The target was a helix-turn-helix transcriptional regulator from Streptomyces.

Target sequence: MPPVRTSNNRTLRDIAGEAREVIERGVEDPDISPVLIARTLGISVRTLHRSFSTTGESVMALVRRRRLQKAHEDLVQSGDIAKVSEIAARWLFSDASHFIRNFKSIYGATPAAYLRSLKNTRDS

Starting minibinder sequence: SKKEIKKEFKKLKKEALKSLKEGGKDMHKEAEKIEEELMEVYEKYKDLMSDPSKKVMKAFQEYAKKHPEDLEDPDIALELLMFLLSKLIKLAQ

The two are predicted to dock like this:
Amino acid sequence: MPPVRTSNNRTLRDIAGEAREVIERGVEDPDISPVLIARTLGISVRTLHRSFSTTGESVMALVRRRRLQKAHEDLVQSGDIAKVSEIAARWLFSDASHFIRNFKSIYGATPAAYLRSLKNTRDS
Amino acid sequence: SKKEIKKEFKKLKKEALKSLKEGGKDMHKEAEKIEEELMEVYEKYKDLMSDPSKKVMKAFQEYAKKHPEDLEDPDIALELLMFLLSKLIKLAQ
């Protein structure tokens, strides 16, 4: 079965946009990588990195940022730290430990402490 | 005995989750207790544990060595223990 070929008329800006969509769909996938993203888009890893050269963050920095944002959204919506930890447990341990530190850096507390603080600030 | 190992990890995970949900001044003591019990289970059963499980344990020990200040924060310590236990449970089938 031949691979799906993408248009050669794509700009680097178009490619960055397409990569963001791939990342959004796969944010919880432990196997996401520049190689996987590039293969999904039908481009080289070099082209993928070039598409991100002017954005101010690497493709994997974007993946990590979207993982943090998704975890934050899930905490606010569900209130269930066990769900967030089950998703994170699919990752390599080093990724999970960086996740906790980066979450604390961005949101001011670890995921569990953040959830407790949300419950303390609500009257309903 | 693999079922017994998995049961011990599930018990410790429940304790970590309870402490994380409750918070409070005893979190540091609970984190130390859970880590000590985890290490006792590991030492007792490590010859029966899979290579991936041993690698995860070694990764935790290396993290603790590299970042001791993180483990002094009981929220970080308990969340890391919960992630570790979740991974060990999954690897134990």

Every structure here, and every gain, loss or lack of change in binding, was computed rather than measured.

## Candidate 1: L17M

With L17M, predicted binding weakened. In the binder's first helix, L17 had rested against the target's I81 and A82, whereas methionine kept only A82. Branched leucine probably fitted this nonpolar patch better. The binder's contacts with target R101 also rearranged.

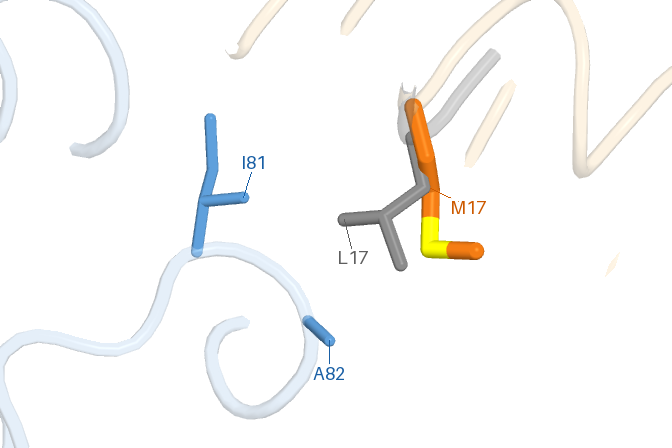
L17M beside target I81 and A82, with the old side chain gray, the new one orange and target residues blue. Only one of the repeated predictions is pictured each time, with dashes for its possible hydrogen bonds; the discussion ignores those that don't recur across predictions.

## Candidate 2: E22Q

According to the prediction, the E22Q variant bound about as well as the starting design, which was retained. Both side chains only grazed target R116 from the first helix, suggesting that the negative charge contributed little.

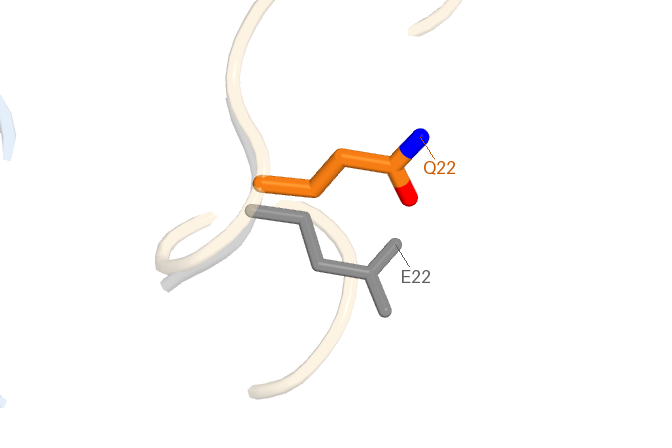
E22Q, with no target residue close enough to draw.

## Candidate 3: D73V and K87M

Predicted binding under D73V and K87M was severely impaired, and the binder could not be placed reliably. Its loop residue D73 had formed a salt bridge with target K104, while K87, in the fifth helix, had hydrogen-bonded to the target backbone at A89 and W91. Neither nonpolar replacement could supply those interactions, but their separate effects were unresolved.

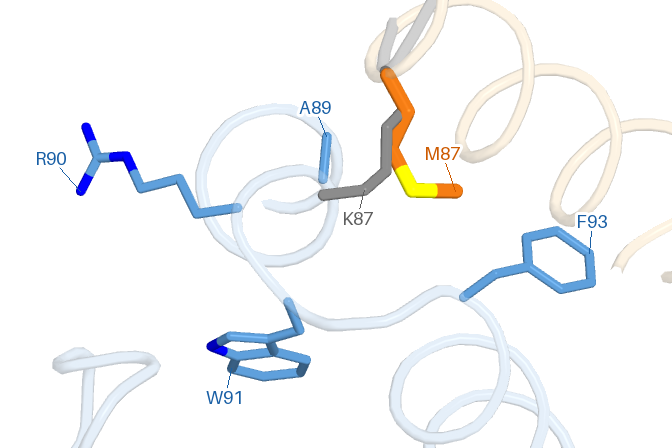
K87M overlaid on the earlier pose, near target A89, R90, W91 and F93.

## Candidate 4: L20K and A59V

The pair L20K and A59V was predicted to reduce affinity sharply, leaving no dependable pose. Binder L20 had lain against target A112 and made a backbone hydrogen bond to R116; A59, in the third helix, had touched target F93. Lysine may have been repelled by the arginine, or valine may have crowded the phenylalanine.

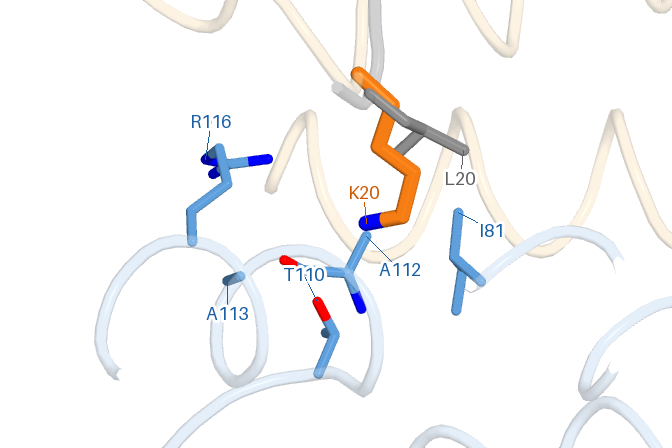
L20K overlaid on the earlier pose, near target I81, T110, A112, A113 and R116.

## Candidate 5: E79K

E79K greatly weakened the modelled interaction, and no convincing pose emerged. From the binder's fifth helix, E79 had nestled against target P111 and A112, hydrogen-bonding to T110 and the A112 backbone. Exposed backbone NH groups at the start of a helix welcome a carboxylate, which lysine could not mimic.

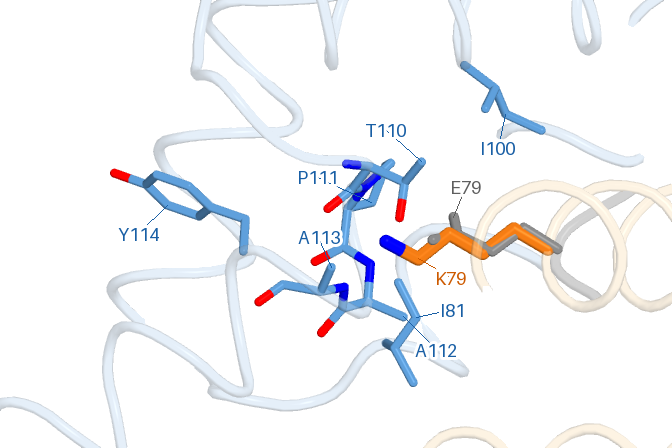
E79K overlaid on the earlier pose, near target I100 and T110 through Y114.

## Candidate 6: G23Y

With G23Y, computed binding declined. The binder's loop glycine had only brushed target R116, and tyrosine settled against it, while binder D70 stopped packing against target R101. The new contact may not have repaid the loss of glycine's backbone flexibility.

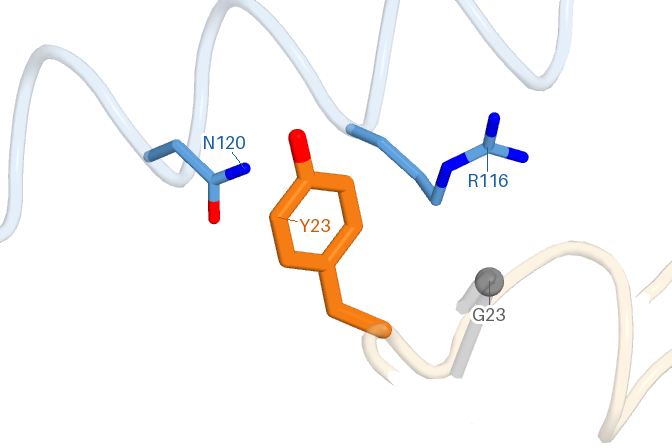
G23Y beside target R116 and N120.

## Candidate 7: K13Y

According to the prediction, the K13Y variant bound better than the starting design, and it became the best design so far. The first-helix lysine had made no consistent target contact, and tyrosine merely skimmed target A82. So light a touch did not clearly explain the gain.

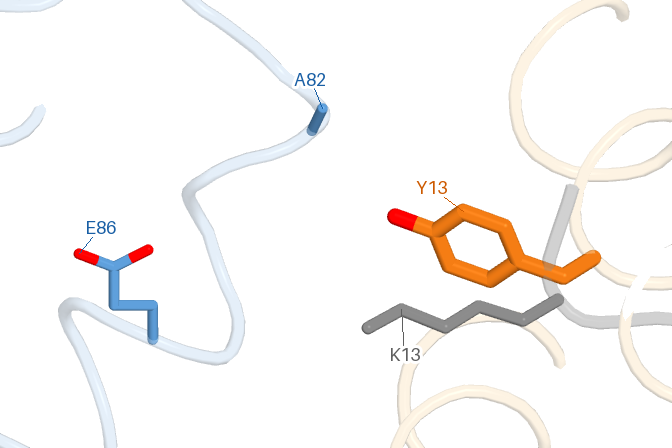
K13Y near target A82 and E86.

## Candidate 8: L20F

Predicted binding under L20F, added to the K13Y design, was badly impaired, with no reliable pose. Leucine had fitted against target A112 beside R116. Because phenylalanine is also hydrophobic, the loss suggested that size and shape mattered at this first-helix site.

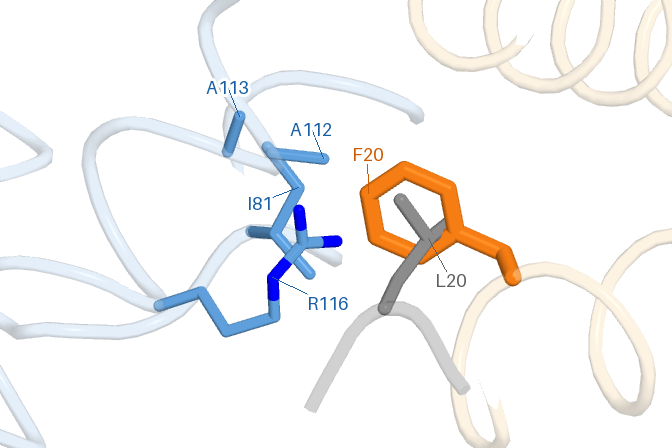
L20F near target I81, A112, A113 and R116.

## Candidate 9: E79D

E79D was predicted to lower affinity steeply, and the binder's placement became uncertain. Glutamate had contacted target I100, P111 and A112 while hydrogen-bonding to T110 and the A112 backbone. Aspartate kept the charge but, being a methylene shorter, probably could not deliver it to the same spot.

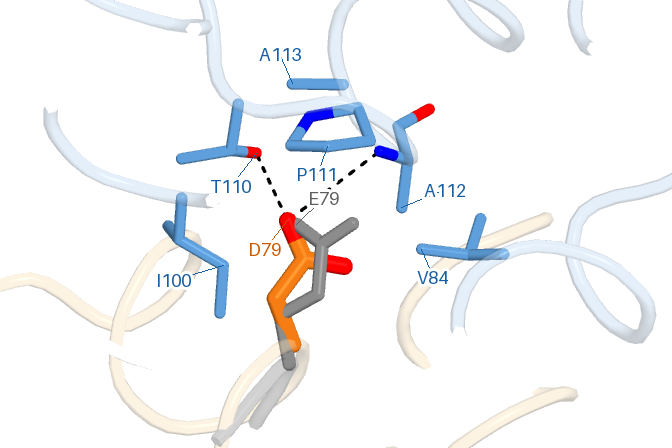
E79D near target V84, I100 and T110 through A113.

## Candidate 10: L17K and M82I

Together, L17K and M82I greatly weakened the modelled interaction and yielded no trustworthy pose. Binder L17 had covered target I81 and A82, and M82, in the fifth helix, had met target V84. Either a charge on this nonpolar surface or isoleucine's shorter, stiffer shape could have been responsible.

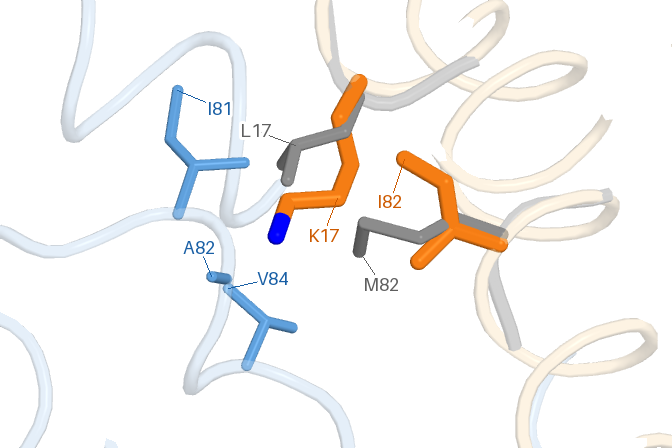
L17K and M82I overlaid on the earlier pose, near target I81, A82 and V84.

## Candidate 11: K87L

With K87L, predicted binding fell drastically, and the pose was left in doubt. In the best design so far, binder K87 no longer held a consistent target contact, so the contacts offered no explanation. Its hydrogen bonds in the starting design hinted that a polar tip might still matter.

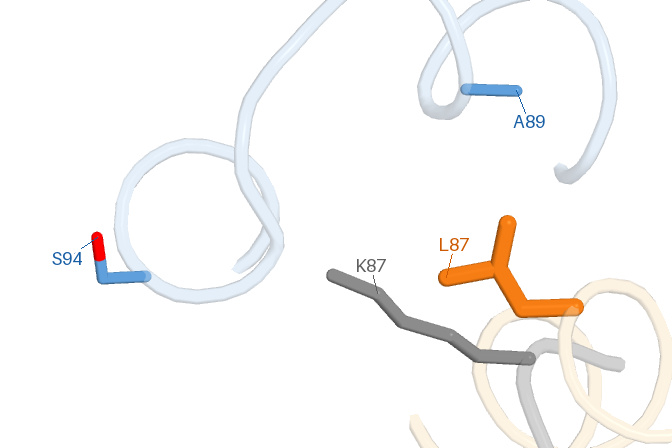
K87L near target A89 and S94.

## Candidate 12: K21S

According to the prediction, the K21S variant bound far worse than the best design so far. The first-helix lysine had leaned on target I81, whereas serine only grazed R116. Lysine's long hydrocarbon stem had probably provided nonpolar cover that serine was too short to give.

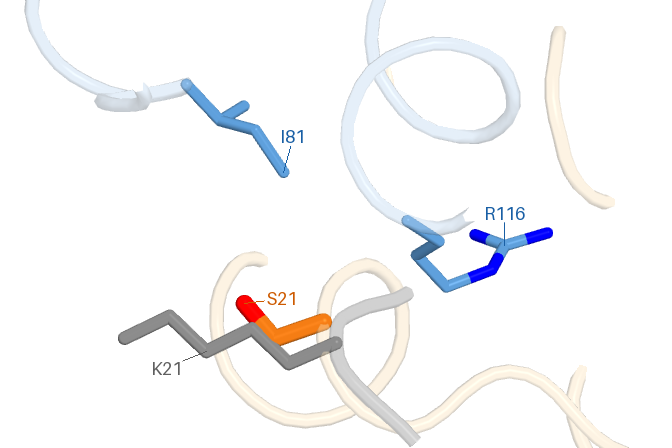
K21S near target I81 and R116.

## Candidate 13: M27Y

Predicted binding under M27Y was heavily impaired. From the binder's second helix, methionine had lain against target R116, while tyrosine found no lasting contact. A flexible chain may have followed the arginine more easily than a rigid ring.

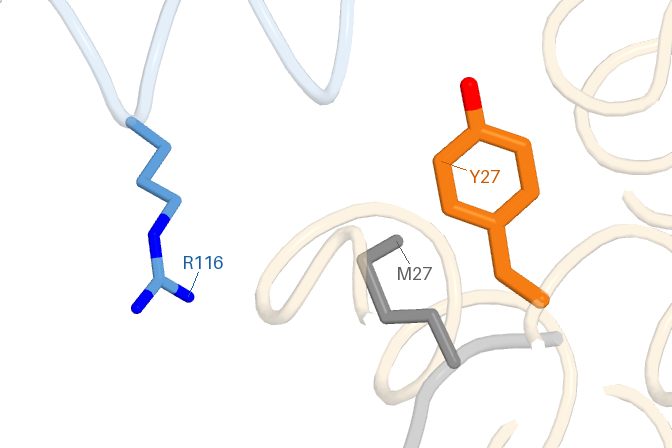
M27Y near target R116.

## Candidate 14: E22V

E22V was predicted to cut affinity sharply. Valine, like glutamate, only brushed target R116, so contacts did not explain the drop. Since glutamine had been tolerated, valine's nonpolar, beta-branched side chain may have unsettled the end of the binder's first helix.

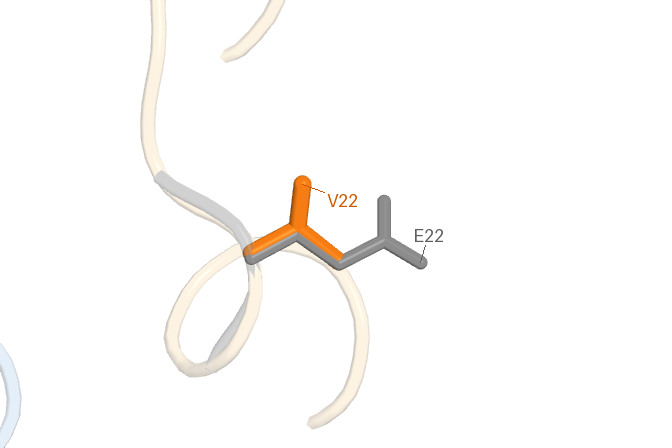
E22V, with no target residue near enough to show.

## Candidate 15: E79S and F83M

The combination of E79S and F83M weakened the modelled interaction. Serine lost glutamate's hydrogen bonds and scarcely reached target I100. Binder F83, also in the fifth helix, had sat among target V84, S85, A88, A96, F99 and I100; methionine kept only A88 and A96 and added A89.

Binder L80 also lost target I100, while Y63 and D70 gained hydrogen bonds to target S97. These shifts apparently did not compensate, and neither mutation could be blamed alone.

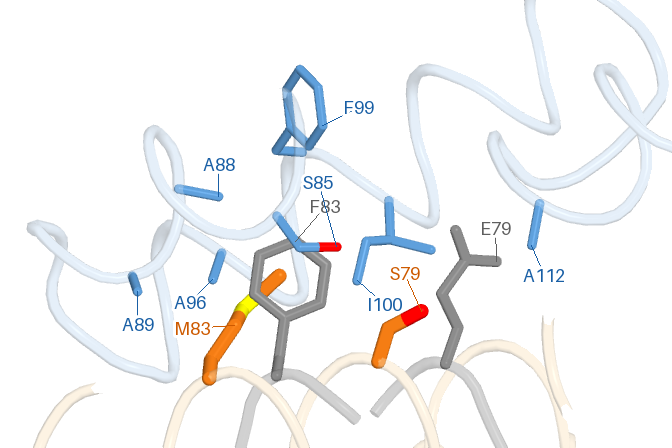
F83M and E79S near target S85, A88, A89, A96, F99, I100 and A112.

## Candidate 16: K87Y

With K87Y, computed binding weakened greatly. Neither side chain held a consistent target contact, leaving the cause unclear. Every replacement tried here had removed a positive charge from the binder's fifth helix, so that charge may have mattered indirectly.

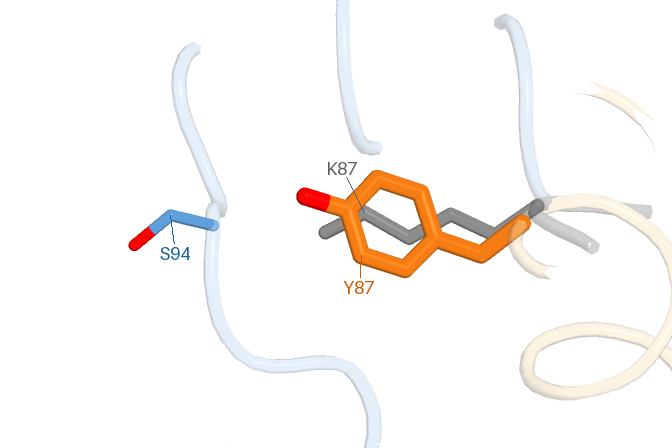
K87Y near target S94.

## Candidate 17: E79T

According to the prediction, the E79T variant bound worse than the best design so far. Threonine still met target I100 but lost the contacts with T110, P111 and A112, while binder K87 picked up target A89. The drop was milder than with lysine or aspartate, perhaps because a small neutral group avoided a misplaced charge.

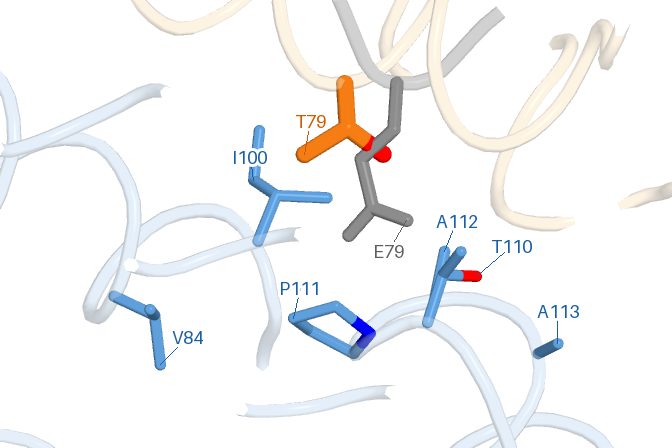
E79T near target V84, I100 and T110 through A113.

## Candidate 18: Y63Q and S86Y

Predicted binding under Y63Q and S86Y was improved, and both mutations were kept. In the binder's third helix, glutamine preserved tyrosine's packing against target S97 and added a hydrogen bond to it. In the fifth, serine had hardly reached target S85, whereas tyrosine lay against both S85 and E86.

Binder E79 also gained a hydrogen bond to the target's A113 backbone. Better polar pairing and broader coverage could both have helped, but neither mutation was tested alone.

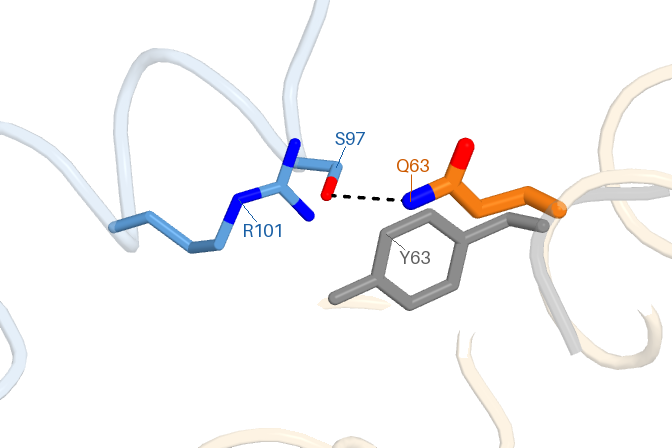
Y63Q near target S97 and R101.

## The resulting design

The best design overall carried K13Y, Y63Q and S86Y. It was predicted to bind far better than the start, with a confidently modelled interface.

Final sequence: SKKEIKKEFKKLYKEALKSLKEGGKDMHKEAEKIEEELMEVYEKYKDLMSDPSKKVMKAFQEQAKKHPEDLEDPDIALELLMFLLYKLIKLAQ

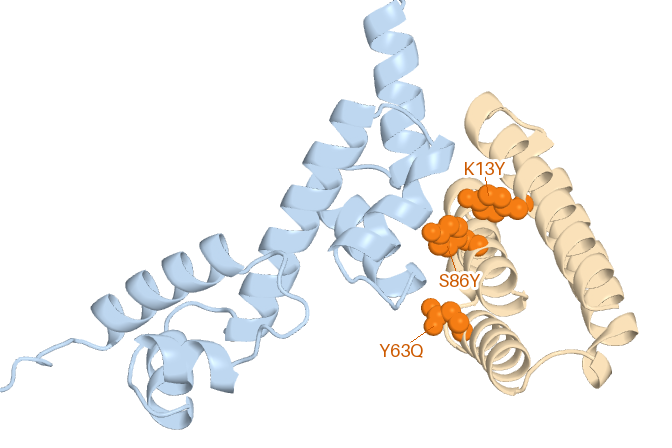
The final complex, with the target pale blue, the binder pale orange and the mutated side chains as orange spheres.

## What this target wants

The predictions favored a binder centered on its fifth helix. Position 79 called for glutamate, whose length and charge suited target T110 and the backbone of A112 and A113. Around it, binder L80, M82 and F83 supplied hydrophobic side chains for the surface formed by target V84, A88, A96, F99 and I100.

On the flank, the models preferred leucine at binder positions 17 and 20, with the long chains of K21 and M27 against target I81 and R116. Acidic binder residues D70, D73 and D75 paired with target R101, K104 and R116, respectively. Gains came at the margins, from tyrosine at binder position 13 and from glutamine at 63 together with tyrosine at 86.

The predictions argued against shortening or reversing the charge of binder E79, enlarging L20, trimming K21, or putting tyrosine at 23 or 27. They also disfavored valine at binder position 22 and the loss of lysine at 87, showing that a residue with little visible contact was not necessarily free to change.